# Side-chain preferences of a minibinder against a Deinococcus hydrolase

The starting design was a 67-residue minibinder that lay against the C-terminal region of a haloacid dehalogenase-like family hydrolase from Deinococcus.

Target sequence: MTPSNSGPTPSFLWDLDGTLLDTYPAIDGALQDALAALGRPTELTALVPLTRVTLGHAIGTLAARLGLEEDALWQAHGQAEARRSGQFAPPMPYACEVMTEVRARGALNLVVTHRDREGAIVRLQAAGLWPLVDDLISVSDGYARKPDPAMFLAAMDRHALKPAGCLAVGDRELDIRAAHDAGIPAALLVTPGANLAVEAEYMLPDLKALLGVLNTDLPA

Starting binder sequence: RIYRFVFSFEKDGEIVFFYLEFEPKFSPEQFLKLYEKFKEFFEENGSLNDLDSEKIAEIVEAVLDEN

Here is the predicted structure of the unmutated complex.
């Protein structure tokens, strides 16, 4: 008799941008357009390492480096993003398949995002993922932002989830740090052009790898 | 710290799972190139059965040499 040494399927705590939704081409492009509009044309290769920290970090760093007013760059980025607003980002490859499998196994898909609630919902709807989302923790809920663990802890408390029953999935260092400070393991979705110095329990080249994780008992 | 790199490949509608544990860190670019090399191996050979430690080391060395 071989007892099972695997736990039940974990509930997934998902980041939105760059993880469930392929938003970085539009984010980076809008920032490039904003810089060009302010007379500082900049190549995407210089932007990607900054936006993968946060958009706010990128804007602050570029404004300082290029002698721009930070508010002016925020405004120009907002205008560039608004011109792109009719083209919501598609889902990341295999996002739907993984989320479907998580729910089919009786676990939850929770989204933890810095986007406001309405903005997150409309994007998840446009990508066809909203019916697979069991709950959403957004910046609108008033918890401290990642890398603070508060948003993860709130999601876990709402659904009576223990750390052993959770897996965080994100594409940025702050996602991994917030998850670890909440006591849960994390999977890092590795994307090109990012300069990340982060440790995660799983390193993924795409979300398809999570189907393998769900179908086997991986060692801790 | 050992990193767990997780790869899934699809063959005839079936998911083939593979993972590697490494001590050294890779840059994101090196990690993605490593993934592409293992994908190429799988596509050329139809399986991962011949992917032994010597072949893994050869692939890793090639990725590290490319920078």

The binder's first strand paired with a target strand through backbone hydrogen bonds from R4 and V6 to target M203. Its second strand lay near target G212, while its first helix brought P28, F31, L32 and Y35 against the target's V190–A194 and M203–D206 segments. All structures and effects described here were computed, and none was measured experimentally. Each step introduced one or more mutations into the template, the best design up to that point.

## The N-terminus and the first helix

In step 1, R1K left the predicted interaction with the target neither stronger nor weaker. Arginine in this terminal loop had touched target E199 and formed a salt bridge with E201. Lysine, also positive, kept the bridge but left E199. The template was unchanged.

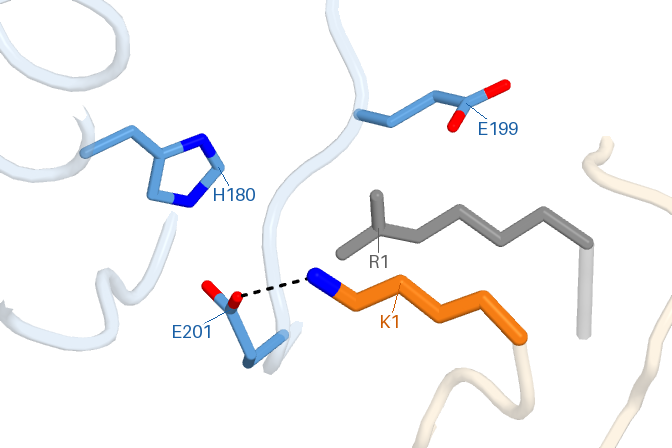
R1K near target H180, E199 and E201, with the old side chain gray, the new one orange and target residues blue. Only one of the repeated predictions is pictured each time, with dashes for its possible hydrogen bonds; the text counts only contacts that most of the models share.

In step 2, predicted affinity after P28A stood above that of the template, and the mutation was carried forward. Both residues rested against target A194, so the contacts did not explain the gain. Alanine may have let the start of the helix settle more freely than the rigid proline ring allowed.

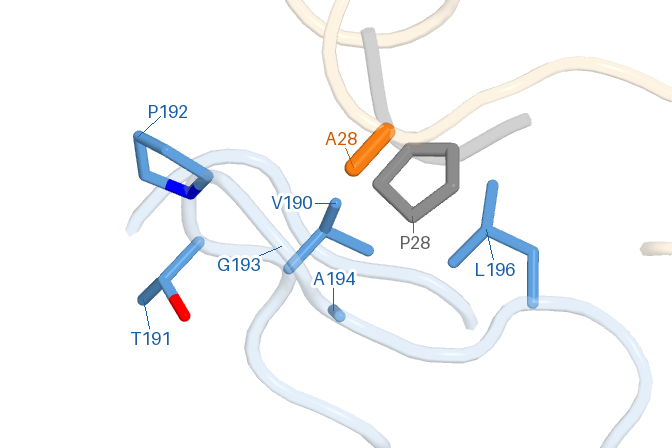
P28A beside the target's V190–A194 segment and L196.

In step 3, S8I with F31M likely lost on binding by a wide margin and was discarded. Binder S8, on the first strand, had hydrogen-bonded to the backbone of target K208 and A209, while binder F31 had covered target V190, M203, L204 and P205. The variant could not be placed reliably. Crowding by isoleucine and loss of the broad aromatic ring were both plausible causes.

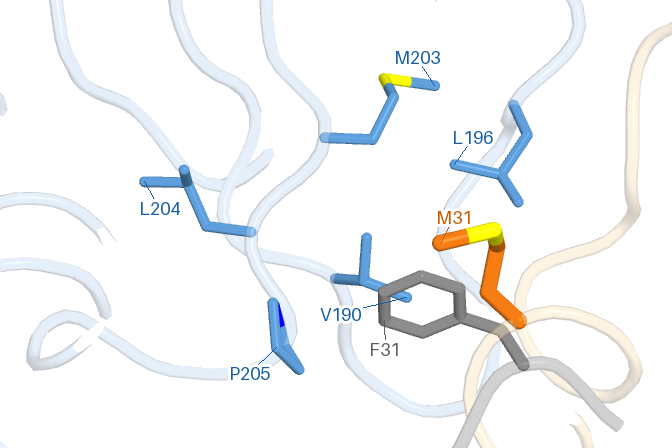
F31M among target V190, L196, M203, L204 and P205.

## The strands and their surroundings

Step 4 introduced Y3H and F17L, which neither raised nor lowered predicted affinity and were not kept. On the first strand, histidine lay against target M203 as tyrosine had. On the second, leucine preserved phenylalanine's contacts with target G212 and T216 and added L218, suggesting that a sizeable aliphatic group could replace the ring.

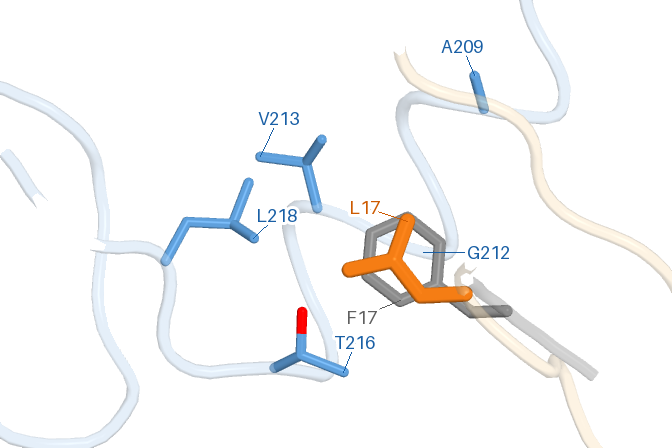
F17L with target A209, G212, V213, T216 and L218.

In step 5, F9Y, I15A, F17N and F26M together were a predicted setback for binding and were rejected. Alanine lost isoleucine's contact with target L211, and asparagine reached G212 but no longer T216. Y9 lost a marginal contact with target K208, while M26 remained at the fringe of L196. Reduced hydrophobic cover from the second strand may have been responsible, although no mutation was isolated.

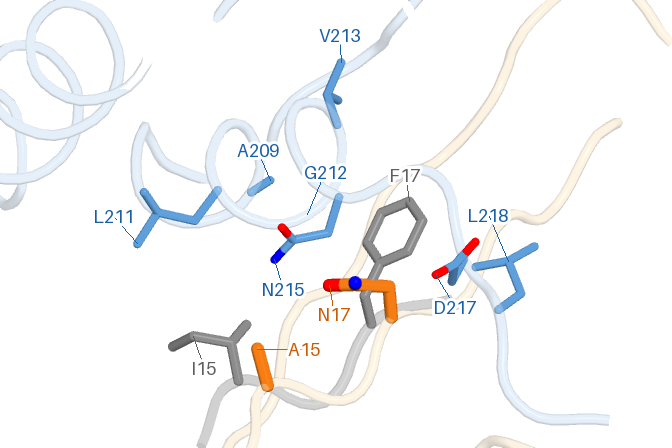
F17N and I15A near target L211, G212, V213 and N215.

In step 6, R4I, F5L, V6L and S8I made the predicted interaction weaker, so the template stood. Backbone pairing with target M203 survived, and I4 and L5 kept their predecessors' contacts. L6 exchanged target Y202 for G212 and L218, while I8 replaced serine's hydrogen bonding with nonpolar contact against target K208, A209 and L211. The larger side chains at 6 and 8 may have fitted poorly against the target helix.

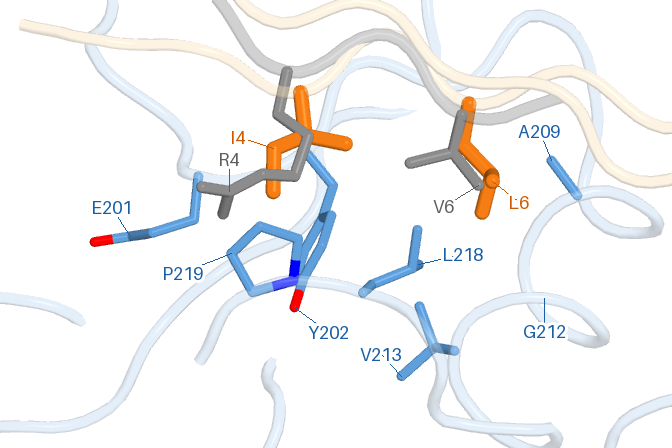
V6L and R4I near target Y202, A209, G212, L218 and P219.

In step 7, predicted affinity after F7V, S8G, E10K and A28P fell far below that of the template, which was retained. Binder F7 and E10 had only grazed target P205 and K208, respectively, and the variant had no dependable binding position. Reversing step 2 probably contributed. Glycine could also have loosened the strand, and the new lysine could have repelled target K208.

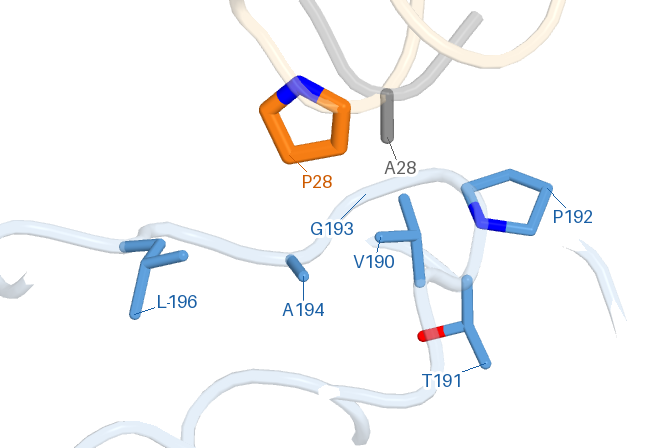
A28P beside the target's V190–A194 segment and L196.

In step 8, R1A likely tied with the template on binding and was not adopted. In this template, arginine had formed its salt bridge with target E199, which alanine merely brushed. The bridge therefore seemed dispensable, as exposed ion pairs often are because water competes for both charges.

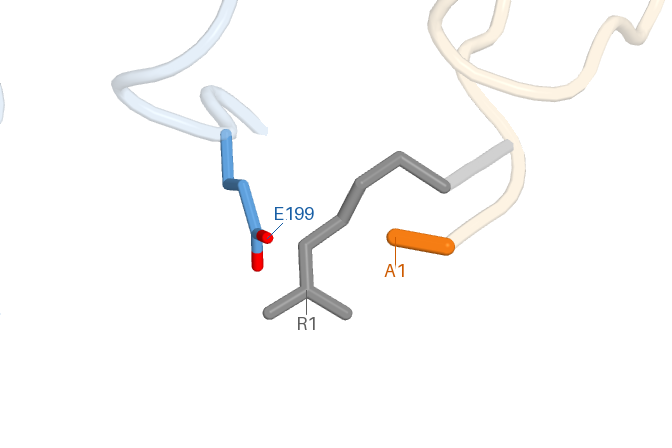
R1A next to target E199.

Step 9 combined Y3V, S27T, A28P and L32N, which lowered predicted affinity and were dropped. V3 only skimmed target M203, T27 lost a faint contact with L196, and proline met L196 where alanine had met A194. Binder L32 had rested on target T191, P192 and P205, whereas asparagine made only glancing contacts with the V190–G193 segment. Binder Y35 also lost its hydrogen bond to target D206, consistent with a less well seated helix.

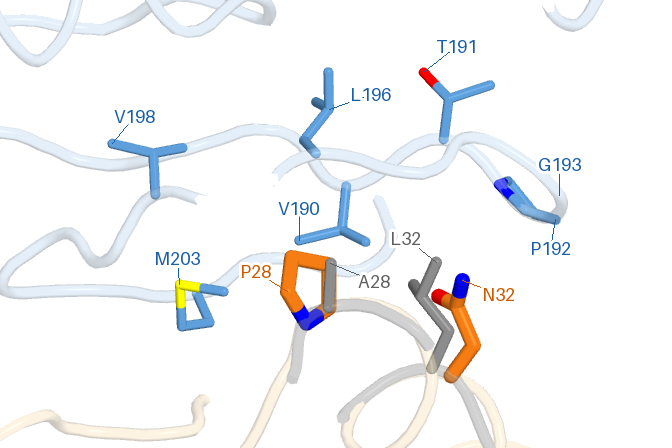
A28P and L32N near target V190–G193 and L196, with the old binder laid onto the new pose.

In step 10, S8Q with F17Y was expected to set binding back, and the template remained. Glutamine hydrogen-bonded to the backbone of target G212 instead of K208 and A209, and tyrosine gave up T216 but bonded to N215. Meanwhile, binder V6 lost target L204 and binder Y35 lost D206. The new polar contacts apparently did not compensate for a disturbed fit.

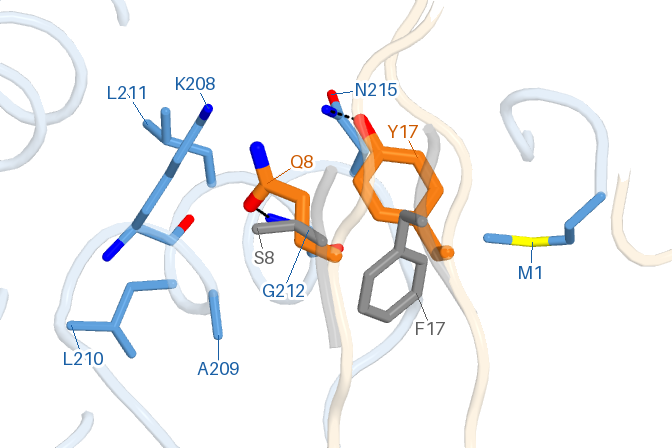
F17Y and S8Q along the target's K208–G212 segment and N215.

## The helix against the V190–P192 segment

In step 11, S8A, L32H, S47G and D65A made the predicted interaction stronger, and all entered the template. Alanine lay against target K208 without serine's hydrogen bonding. Histidine kept leucine's contact with target P205 and, leaving T191 and P192, rested on V190 and hydrogen-bonded to its backbone. Binder E10 also gained a hydrogen bond to target Y94. Positions 47 and 65 made no lasting target contact, so 8 and 32 were the likelier contributors, though their shares could not be separated.

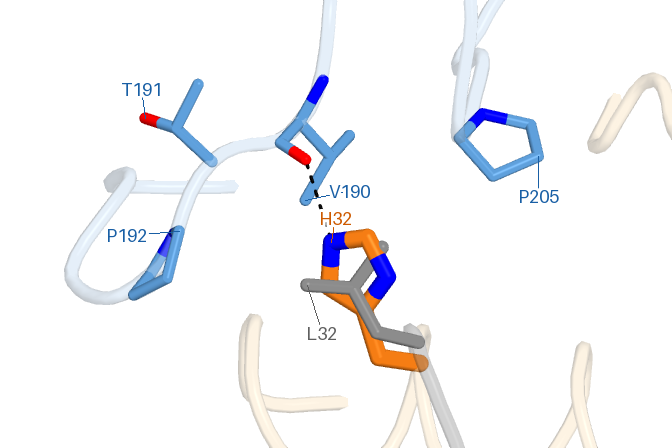
L32H with target V190, T191, P192 and P205.

In step 12, predicted affinity after H32V stood far below that of the template, and histidine was retained. Valine lost the hydrogen bond and the contacts with target V190 and P205, only grazing P192, while binder F31 lost target L196. The position appeared to need more reach than valine offered and to benefit from a ring able to donate a hydrogen bond. Valine's poor helix propensity may have added to the cost.

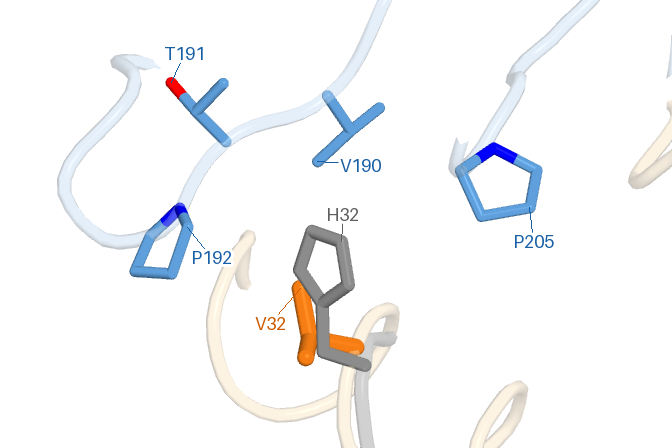
H32V with target V190, T191, P192 and P205.

## Along the first strand

In step 13, R1S with F18L likely won on binding, and both were carried forward. Serine made lighter contact with target E199 than arginine had, and position 18, on the second strand, had no persistent target contact before or after. The contacts offered no explanation for the gain.

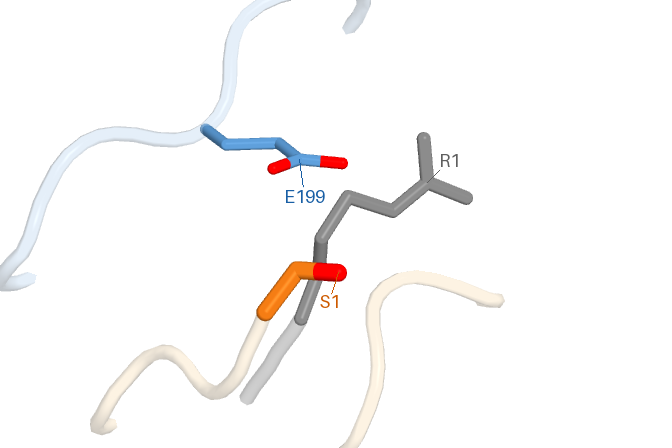
R1S next to target E199.

Step 14 introduced S1N, A8Q, F17V and Y35H, which sharply lowered predicted affinity and were rejected. N1 lost touch with target E199, V17 exchanged L211 for T216, and H35 stayed against P205. Glutamine kept alanine's contacts with target K208 and A209 and again reached the G212 backbone, but binder E10 lost its bond to target Y94. Bulk at position 8 was a plausible cause, though not isolated here.

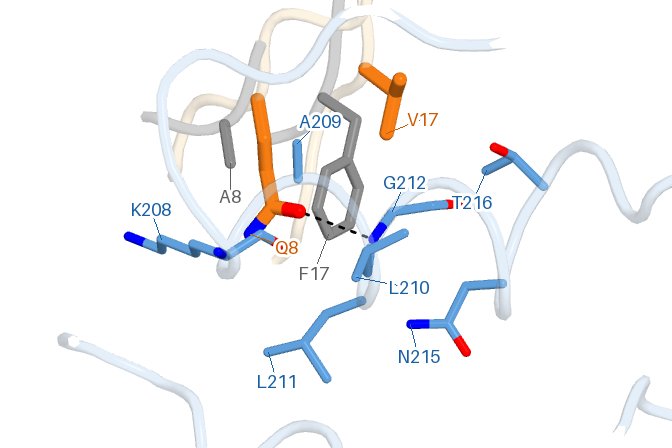
A8Q and F17V along the target's K208–G212 segment, N215 and T216.

In step 15, Y3V with V16S was a predicted improvement for binding and was adopted. Valine, which suits strands, kept tyrosine's contact with target M203 and added E199. Position 16 had no stable target contact with either side chain. Neither mutation could be credited alone, but Y3V now seemed an unlikely cause of the loss in step 9.

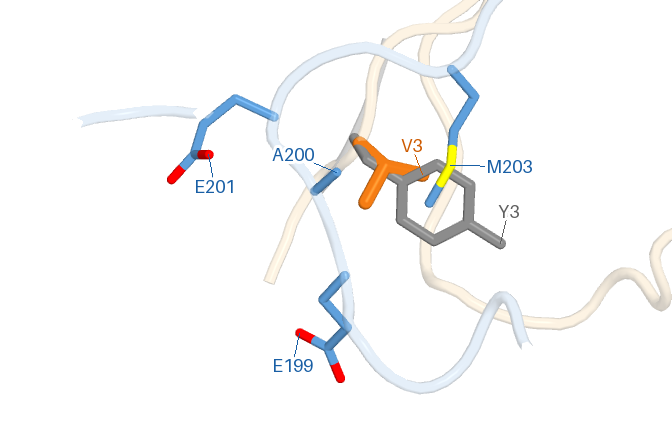
Y3V with target E199, A200, E201 and M203.

In step 16, A8Q alone made the predicted interaction much weaker and was discarded. Glutamine still touched target K208 and A209 and added a hydrogen bond to D206. However, binder V6 lost target V213, E10 lost its bond to Y94, and H32 no longer rested on V190. The long side chain probably shifted the binder enough to disturb contacts well beyond its own site.

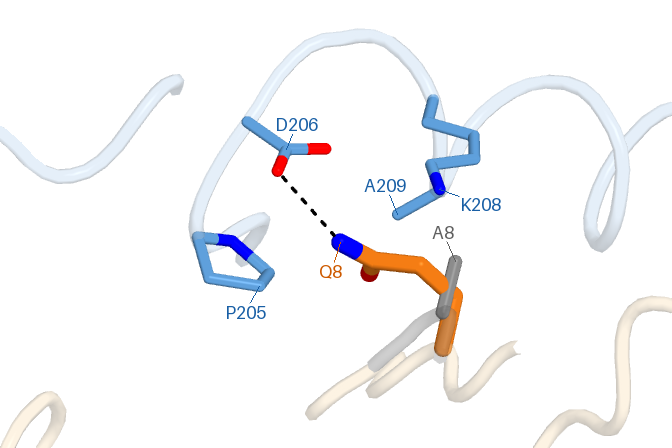
A8Q with target P205, D206, K208 and A209.

## The interface as a whole

The best design came from step 15 and carried R1S, Y3V, S8A, V16S, F18L, P28A, L32H, S47G and D65A. Its interface was modelled with confidence, and its predicted binding far exceeded that of the starting design.

Final binder sequence: SIVRFVFAFEKDGEISFLYLEFEPKFSAEQFHKLYEKFKEFFEENGGLNDLDSEKIAEIVEAVLAEN

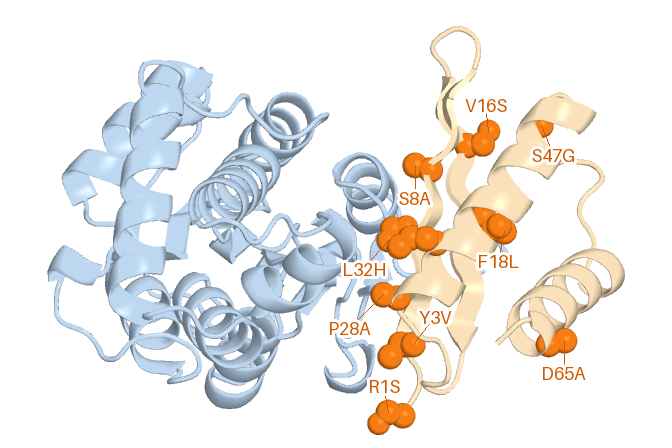
The final complex, with the target pale blue, the binder pale orange and side chains that differ from the start as orange spheres.

The predictions favored a strand paired with target E201 and M203 through the backbone of binder R4 and V6, with V6 also fitting against target L204, A209 and V213. Hydrophobic side chains at binder positions 15 and 17 lay along the target's K208–G212 helix, and binder E10 engaged target Y94 and K208. On the binder's helix, F31 covered the largely nonpolar patch of target V190, L196 and M203–P205, with Y35 beside it on P205. These preferences rested on retained contacts and combined mutations.

Single mutations gave firmer guidance. The predictions favored alanine over glutamine at position 8, alanine over proline at 28, and histidine, bonded to the target V190 backbone, over valine at 32, while position 1 needed no positive charge. They argued against stripping hydrophobic cover from the second strand and, most consistently, against bulky side chains at position 8, even those offering a new hydrogen bond.